The target was an NlpC/P60 domain-containing protein from Solirubrobacterales: MRARRRLIRALSLSAVLAALTAPFSGVAGASTKPSSASSGGAGLGAPLAVRVTTRPSARVPAVASARTAASSAETPSTPTAHPTVPGLTAKVLHGVAYAPANAPIQVQEAIWAGNAIRLKPYVYGGGHRTWNDVGYDCSGAVSYVLHTAGLLSVSHDSRDFLTWAASGAGQWLTVYANAGHAFIEIAGIRLDTSAEGDPHPVPGSGPRWRPPLRDTRGYVARHPAGF

The starting binder was a nanobody of 123 residues: EVQLVESGGGLVQAGGSLRLSCAASGFTVSDNPMGWYRQAPGKQRVVVASIMSNGKARYSNSVKGRFTISRDNAKNTVYLQMNSLKPEDTAVYYCAKPPKRRVGGRVRPYLYWGQGTQVTVSS

This is the structural model for those sequences.
């Protein structure tokens, strides 16, 4: 859990960050937990087993094939859902990441997963109770891309990442975490909900592809084995 | 020392199947992520399938549903079953593993490659 995210972290560079988290009143009933600074992302720990009970109507007698084929037939016609660039280093063009062609598939999938959430807003607790969410906090975004790539099975908050997987920077993916924040660097680009280092941050934060931080002091580095 | 030796390539008609093998030595395949890559003439080498140490497999969109990566831990061998082959699958296929850990002070992407095996799909 990390009750809130205030301007606290922004001071590392001068930008008073969190103070800009009033993007919309549309977040009526939004979880404004004013207590004070907190760690990065909601610490739900493990996703609660809020089981959505679906009746086990497995007793449907006969073959109810009448409606079957429909739902899946509509294949997406998007030709470039998975952009790539040659070589071993990712590239960001107009906010979209291009995965390295020579990277392992898990690395490519993590990058493309980041593309899928790059326009989502920051939401405290986002990404921790469900993988496909309306918004993400710092560790929820990191958990989402790792999970989509098959590298993480349970959502992690920023503190969980402090001891996650192998120690140190990875060859392809590195999670950087501390008590208050988490972000991931993948093949030379950074997915981060923080605007730290952005020259002209716009209102509304959330996961975005950003240049790698040059100074990662204050973060623990972790990586999946073999990556 | 790490060695990867690919075999099983050949000439096959479109719609046919081939099974590639990658015999590994110098490391245990089940402890490492492994991958199959291919390089068509005049093109860059690209990944087609990867398998994690826990056995989870991933595939490029161009081969999903047609190719299956697997391994036999007793033989320390990785396989690529290729079904419904198309002429665009024609390439040299390479088995690869990432390095186990960094070497020296700097971490750089590097893959241990086999020599490759030619797959040719005729129409």
């Amino acid at each position: 859990m990390r009750a809130r995210r205030r301007l606290i972290r922004a001071l590392s560079l001068s930008a008073v960050l969190a103070a800009l988290t009033a993007p919309f009143s549309g977040v009526a009933g939004a979880s404004t937990k004013p207590s004070s600074a907190s760690s990065g992302g909601a610490g739900l720990g493990a996703p609660l087993a809020v089981r959505v009970t679906t009746r086990p109507s497995a007793r449907v007698p006969a073959v109810a094939s009448a409606r079957t084929a429909a739902s899946s037939a509509e294949t997406p016609s998007t030709p470039t859902a998975h952009p790539t660039v040659p070589g071993l280093t990712a590239k960001v063009l107009h906010g979209v990441a291009y995965a390295p062609a020579n990277a392992p598939i898990q690395v490519q999938e993590a990058i493309w997963a980041g593309n899928a959430i790059r326009l989502k807003p920051y939401v405290y607790g986002g990404g921790h109770r469900t993988w496909n969410d309306v918004g993400y906090d710092c560790s929820g975004a990191v958990s989402y891309v790792l999970h989509t790539a098959g590298l993480l099975s349970v959502s992690h908050d920023s503190r969980d990442f402090l001891t996650w997987a192998a120690s140190g920077a990875g060859q392809w993916l590195t999670v950087y975490a501390n008590a208050g924040h988490a972000f991931i660097e993948i093949a030379g680009i950074r997915l981060d909900t923080s605007a730290e280092g952005d020259p002209h941050p716009v209102p509304g934060s959330g996961p975005r592809w950003r240049p790698p931080l040059r100074d990662t002091r204050g973060y623990v580095a972790r990586h999946p084995a073999g990556f | 020392e790490v060695q990867l030796v690919e075999s099983g390539g050949g000439l096959v008609q479109a719609g046919g199947s081939l099974r590639l093998s990658c015999a590994a030595s110098g490391f245990t395949v089940s402890d490492n992520p492994m991958g199959w890559y291919r390089q068509a003439p005049g093109k860059q080498r690209v990944v087609v399938a990867s398998i994690m140490s826990n056995g989870k497999a991933r595939y490029s969109n161009s081969v999903k549903g047609r190719f299956t990566i697997s391994r036999d831990n007793a033989k320390n061998t990785v396989y690529l079953q290729m079904n419904s082959l198309k002429p665009e699958d024609t390439a040299v296929y390479y088995c690869a593993k990432p390095p186990k850990r960094r070497v020296g002070g700097r971490v750089r992407p590097y893959l241990y490659w086999g020599q490759g095996t030619q797959v040719t799909v005729s129409s």

The site consisted largely of loops, together with helical residues such as the target's Ile105, Gln106 and Glu109. The binder's CDR2 lay against this helical part, its framework reached target Asn102, its CDR1 met target Gly226 and Phe227, and its CDR3 covered target Leu88, Gln171 and Trp172. Numbering ran sequentially along each chain, without an antibody scheme.

Nothing was assayed; all structures and effects on binding were predicted by a model. Each design was made from and compared with the reference, meaning the best design up to that point.

Met52Thr, in CDR2, was checked in silico and looked like a large downgrade. The methionine had rested against target Gln106 and Leu151, and with threonine the binder could no longer be placed reliably. Threonine is shorter, more polar and branched near the backbone, so it probably could not reach the same surface. The starting design remained the reference.

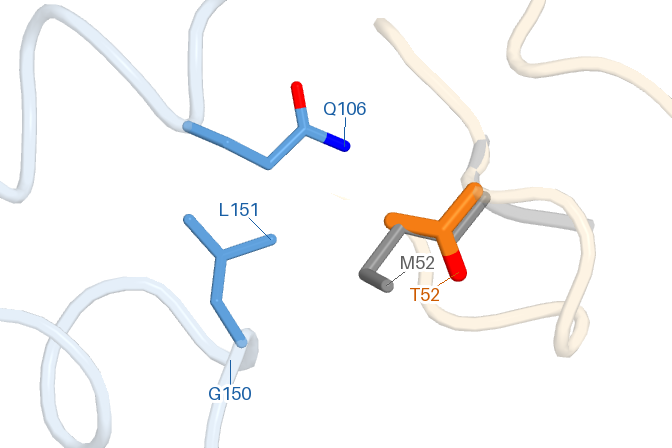
Met52Thr is overlaid on the reference pose near target Gln106 and Leu151, with the old side chain gray, the new one orange and target residues blue. The close-ups each come from a single predicted structure, whose polar contacts are dashed; the discussion ignores those that don't recur across predictions.

The Arg58Gln variant was predicted to bind less tightly than the reference. This CDR2 arginine had lain against target Ile105 and formed a salt bridge with target Glu109. Glutamine can form hydrogen bonds but has no charge, so loss of the ion pair was a plausible cause, although the variant's own contacts were uncertain. Arginine stayed.

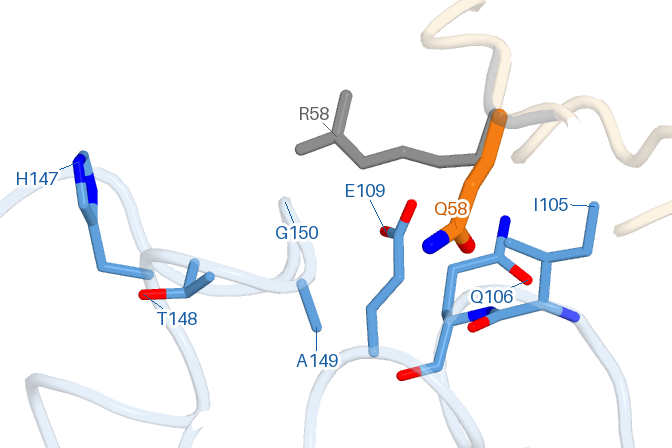
Arg58Gln is overlaid on the reference pose, with target Ile105, Glu109 and Thr148 nearby.

Ser50Tyr, also in CDR2, gave what was modelled as a far looser binder. The serine had touched target Ile105 and hydrogen-bonded to its backbone. No dependable arrangement emerged for the variant, which was dropped. A site that held a small hydroxyl so near the target's main chain probably had no room for an aromatic ring.

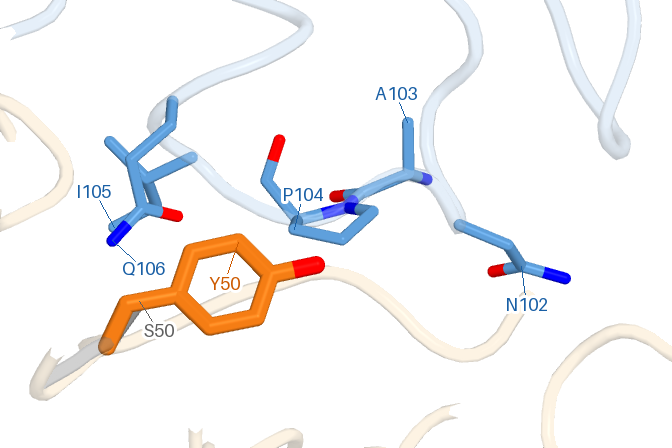
Ser50Tyr is placed on the reference pose beside target Pro104, Ile105 and Gln106.

Arg101Asn, in CDR3, seemed to hurt predicted binding. The arginine had leaned on target His223 without forming a salt bridge. The much shorter asparagine may have fallen short of that ring, though the modelled complex was too uncertain to show this. The change was not kept.

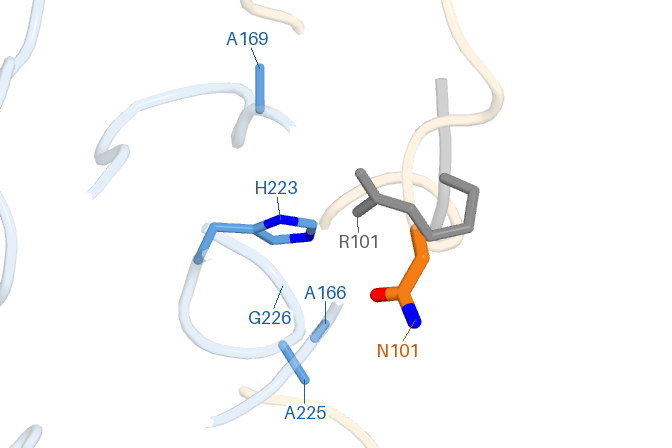
Arg101Asn is shown with target His223, Ala225 and Gly226.

The computed reading on Arg58Lys was a probable large loss of affinity. Lysine preserved the positive charge that had paired with target Glu109, yet the binder found no well-defined position. Charge alone was therefore unlikely to explain the arginine's role; its reach and its flat guanidinium group, with several hydrogen-bond donors, may also have mattered. The contacts did not explain why lysine fared worse than glutamine.

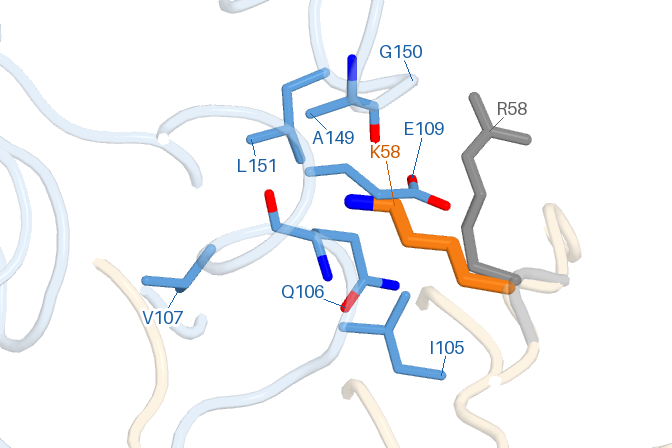
Arg58Lys is overlaid on the reference pose near target Ile105, Gln106 and Glu109.

Checked in silico, Pro109Ala looked like a downgrade. This CDR3 proline had nestled against target Leu88 and Trp172, whereas the variant's placement was unclear. Alanine offers less nonpolar surface and frees the backbone, and either could have weakened the fit. Proline was retained.

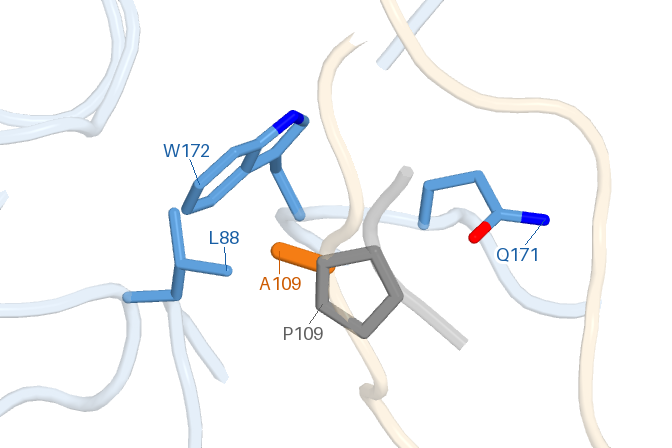
Pro109Ala appears beside target Leu88, Gln171 and Trp172.

The complex with the Arg108Leu variant was predicted to be much weaker than that with the reference. The arginine, in CDR3, had only grazed target Gln171, and the variant gave no trustworthy structure, so direct contacts did not account for the loss. One possibility was that a hydrophobic side chain altered how the loop sat.

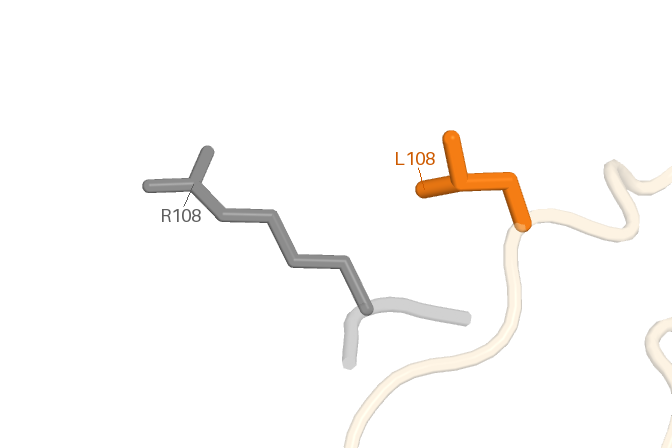
Arg108Leu is placed on the reference pose, with no target residue close enough to be drawn.

When Arg108Gly was evaluated, the result was expected to be a far looser binder than the reference. The arginine's faint contact with target Gln171 again offered little explanation, and the new binding geometry was unresolved. Since both leucine and glycine fared badly, the arginine may have contributed through its charge or by supporting the shape of the loop. It was left in place.

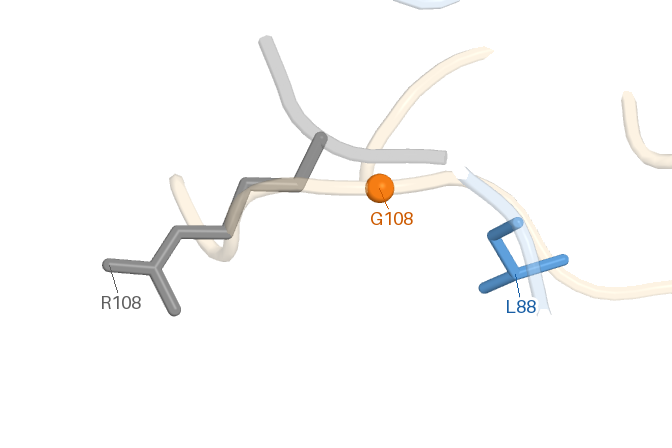
Arg108Gly is shown with target Leu88.

Ser50Glu seemed, in the model, to hurt binding severely. Where serine had hydrogen-bonded to the backbone of target Ile105, glutamate yielded no settled complex. Burying a charge is costly, but the simplest inference covering both glutamate and tyrosine was that this position had little spare room. The reference was still the starting design.

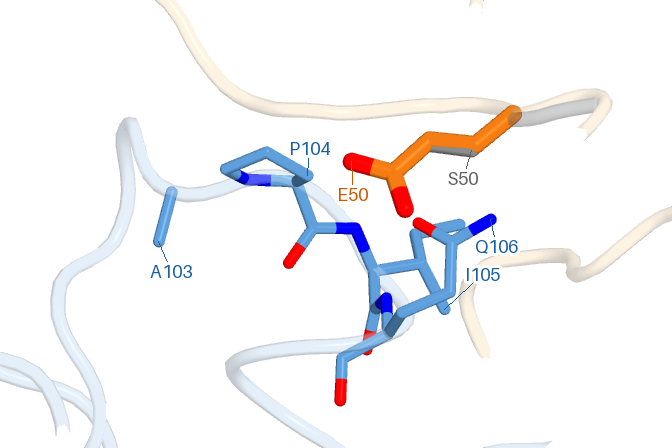
Ser50Glu is overlaid on the reference pose near target Ala103, Pro104 and Ile105.

For Tyr110Ser, in CDR3, the computed reading was a probable large gain in affinity. Tyrosine had made a hydrogen bond to target Gln171 through its backbone, and serine made the same one, so the contacts did not explain the gain. The ring was not needed for that bond, and removing its bulk may have let the loop settle more comfortably. This design became the reference.

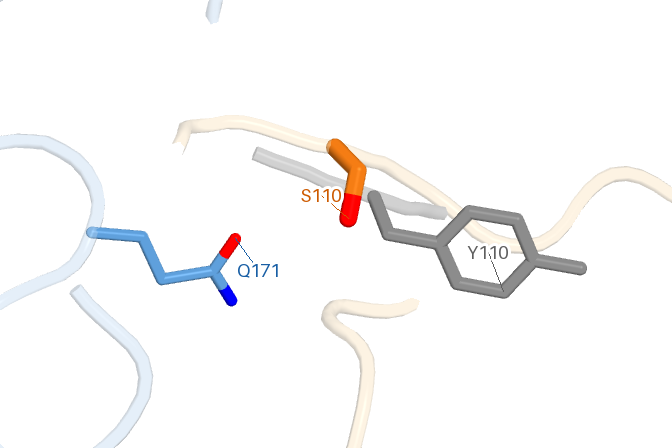
Tyr110Ser is shown next to target Gln171.

Pro109Leu, checked in silico with Ser110 in place, looked like a large downgrade. In the reference the binder's proline lay against target Trp172; with leucine, the binder could not be positioned with any certainty. Neither a smaller nor a larger nonpolar residue had replaced proline successfully, which suggested that its ring shape or backbone restraint mattered more than hydrophobicity. The change was discarded.

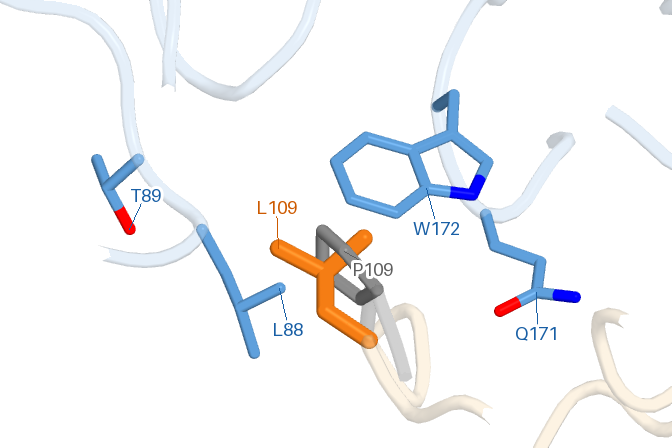
Pro109Leu is placed on the reference pose near target Leu88, Thr89, Gln171 and Trp172.

The Pro99Ala variant was predicted to bind more tightly than the reference. This CDR3 proline had pressed against target Gln171, whereas alanine only brushed it, so added packing at this position was not the explanation. Replacing proline frees a backbone NH and relaxes the chain, which may have helped the loop adapt. The design carrying Ala99 and Ser110 became the reference.

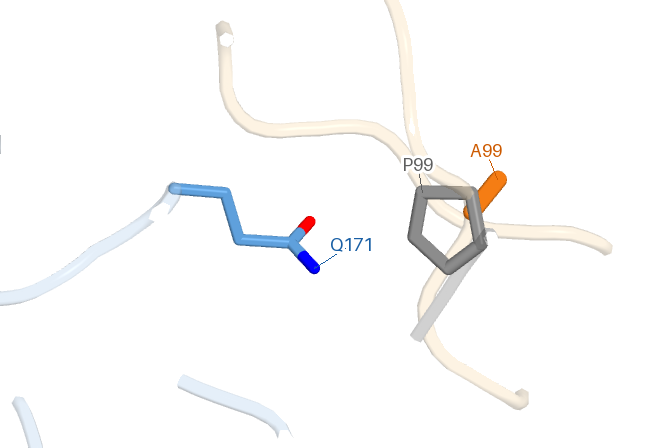
Pro99Ala appears beside target Gln171.

Pro33Ile, in CDR1, gave what was modelled as a tighter binder than the reference. Proline had rested on target Gly226 and Phe227. Isoleucine kept the Phe227 contact, reached target Pro104 and formed a hydrogen bond between its backbone and that of Gly226. Elsewhere, binder Ser50 gained contact with target Pro104, and binder Leu111 with target Leu88 and Trp172, while binder Arg58 lost contact with target Ala149. A larger nonpolar side chain and an available backbone NH plausibly both helped. The change was carried into the reference.

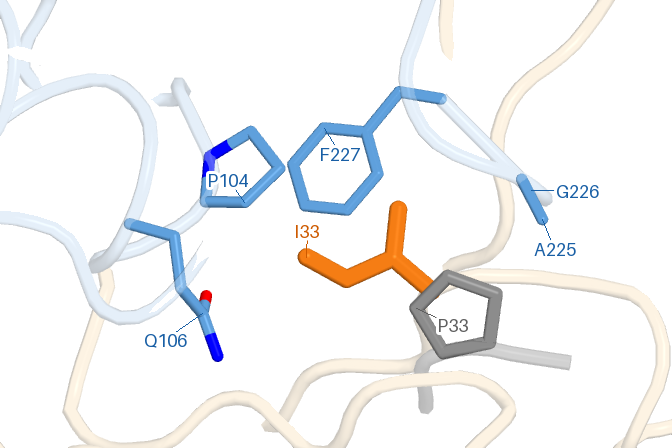
Pro33Ile is shown among target Pro104, Gly226 and Phe227.

Arg58Tyr seemed to hurt predicted binding greatly. In the reference, the arginine lay against target Ile105, Gln106 and Glu109, formed the salt bridge with Glu109 and hydrogen-bonded to the backbone of target Thr148. The tyrosine variant had no reliable placement and was set aside. Like glutamine and lysine, tyrosine presumably could not supply reach, charge and multiple hydrogen bonds together.

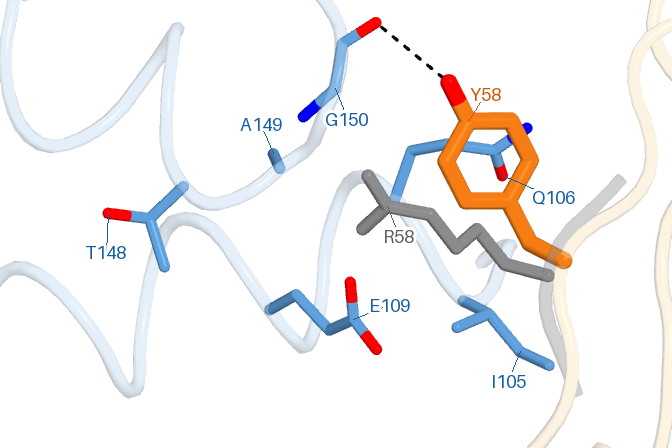
Arg58Tyr is shown with target Ile105, Gln106, Glu109 and Thr148.

The best design overall was Pro33Ile/Pro99Ala/Tyr110Ser, which ranked far above the start and had a confidently predicted interface: EVQLVESGGGLVQAGGSLRLSCAASGFTVSDNIMGWYRQAPGKQRVVVASIMSNGKARYSNSVKGRFTISRDNAKNTVYLQMNSLKPEDTAVYYCAKPAKRRVGGRVRPSLYWGQGTQVTVSS

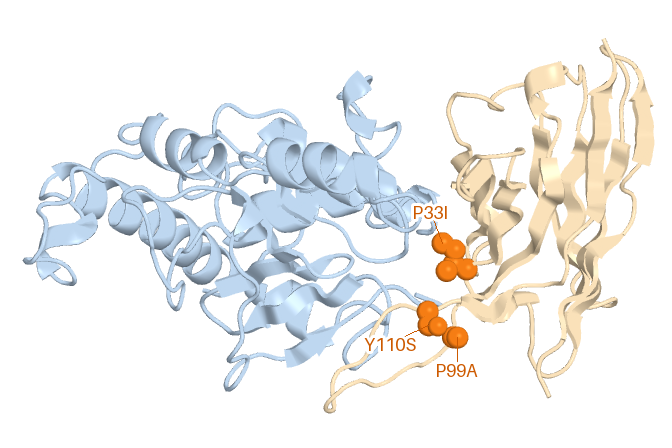
The whole final complex is shown with the target pale blue, the binder pale orange and the side chains of Pro33Ile/Pro99Ala/Tyr110Ser as orange spheres.

Against the target's helical patch, the predictions favored three CDR2 residues: a small serine at 50 to meet the backbone of target Ile105, a long, flexible methionine at 52 to reach target Gln106, Leu151 and Phe227, and arginine at 58 to pair with target Glu109. In CDR1 they preferred a hydrophobic isoleucine at 33, against target Pro104 and Phe227. The binder's Tyr37, Gln44, Val47 and Trp113 added framework contacts but were never varied.

In CDR3 the predictions favored proline at 109 against target Leu88 and Trp172, arginines at 101 and 108 despite their sparse contacts, and small residues at 99 and 110. In the final complex, the backbone of binder Ala99 hydrogen-bonded to target Gln171. The changes to avoid, as modelled, were adding bulk or charge at binder position 50, shortening 52 or 101, and replacing Arg58, Arg108 or Pro109, even with a residue as similar as lysine is to Arg58.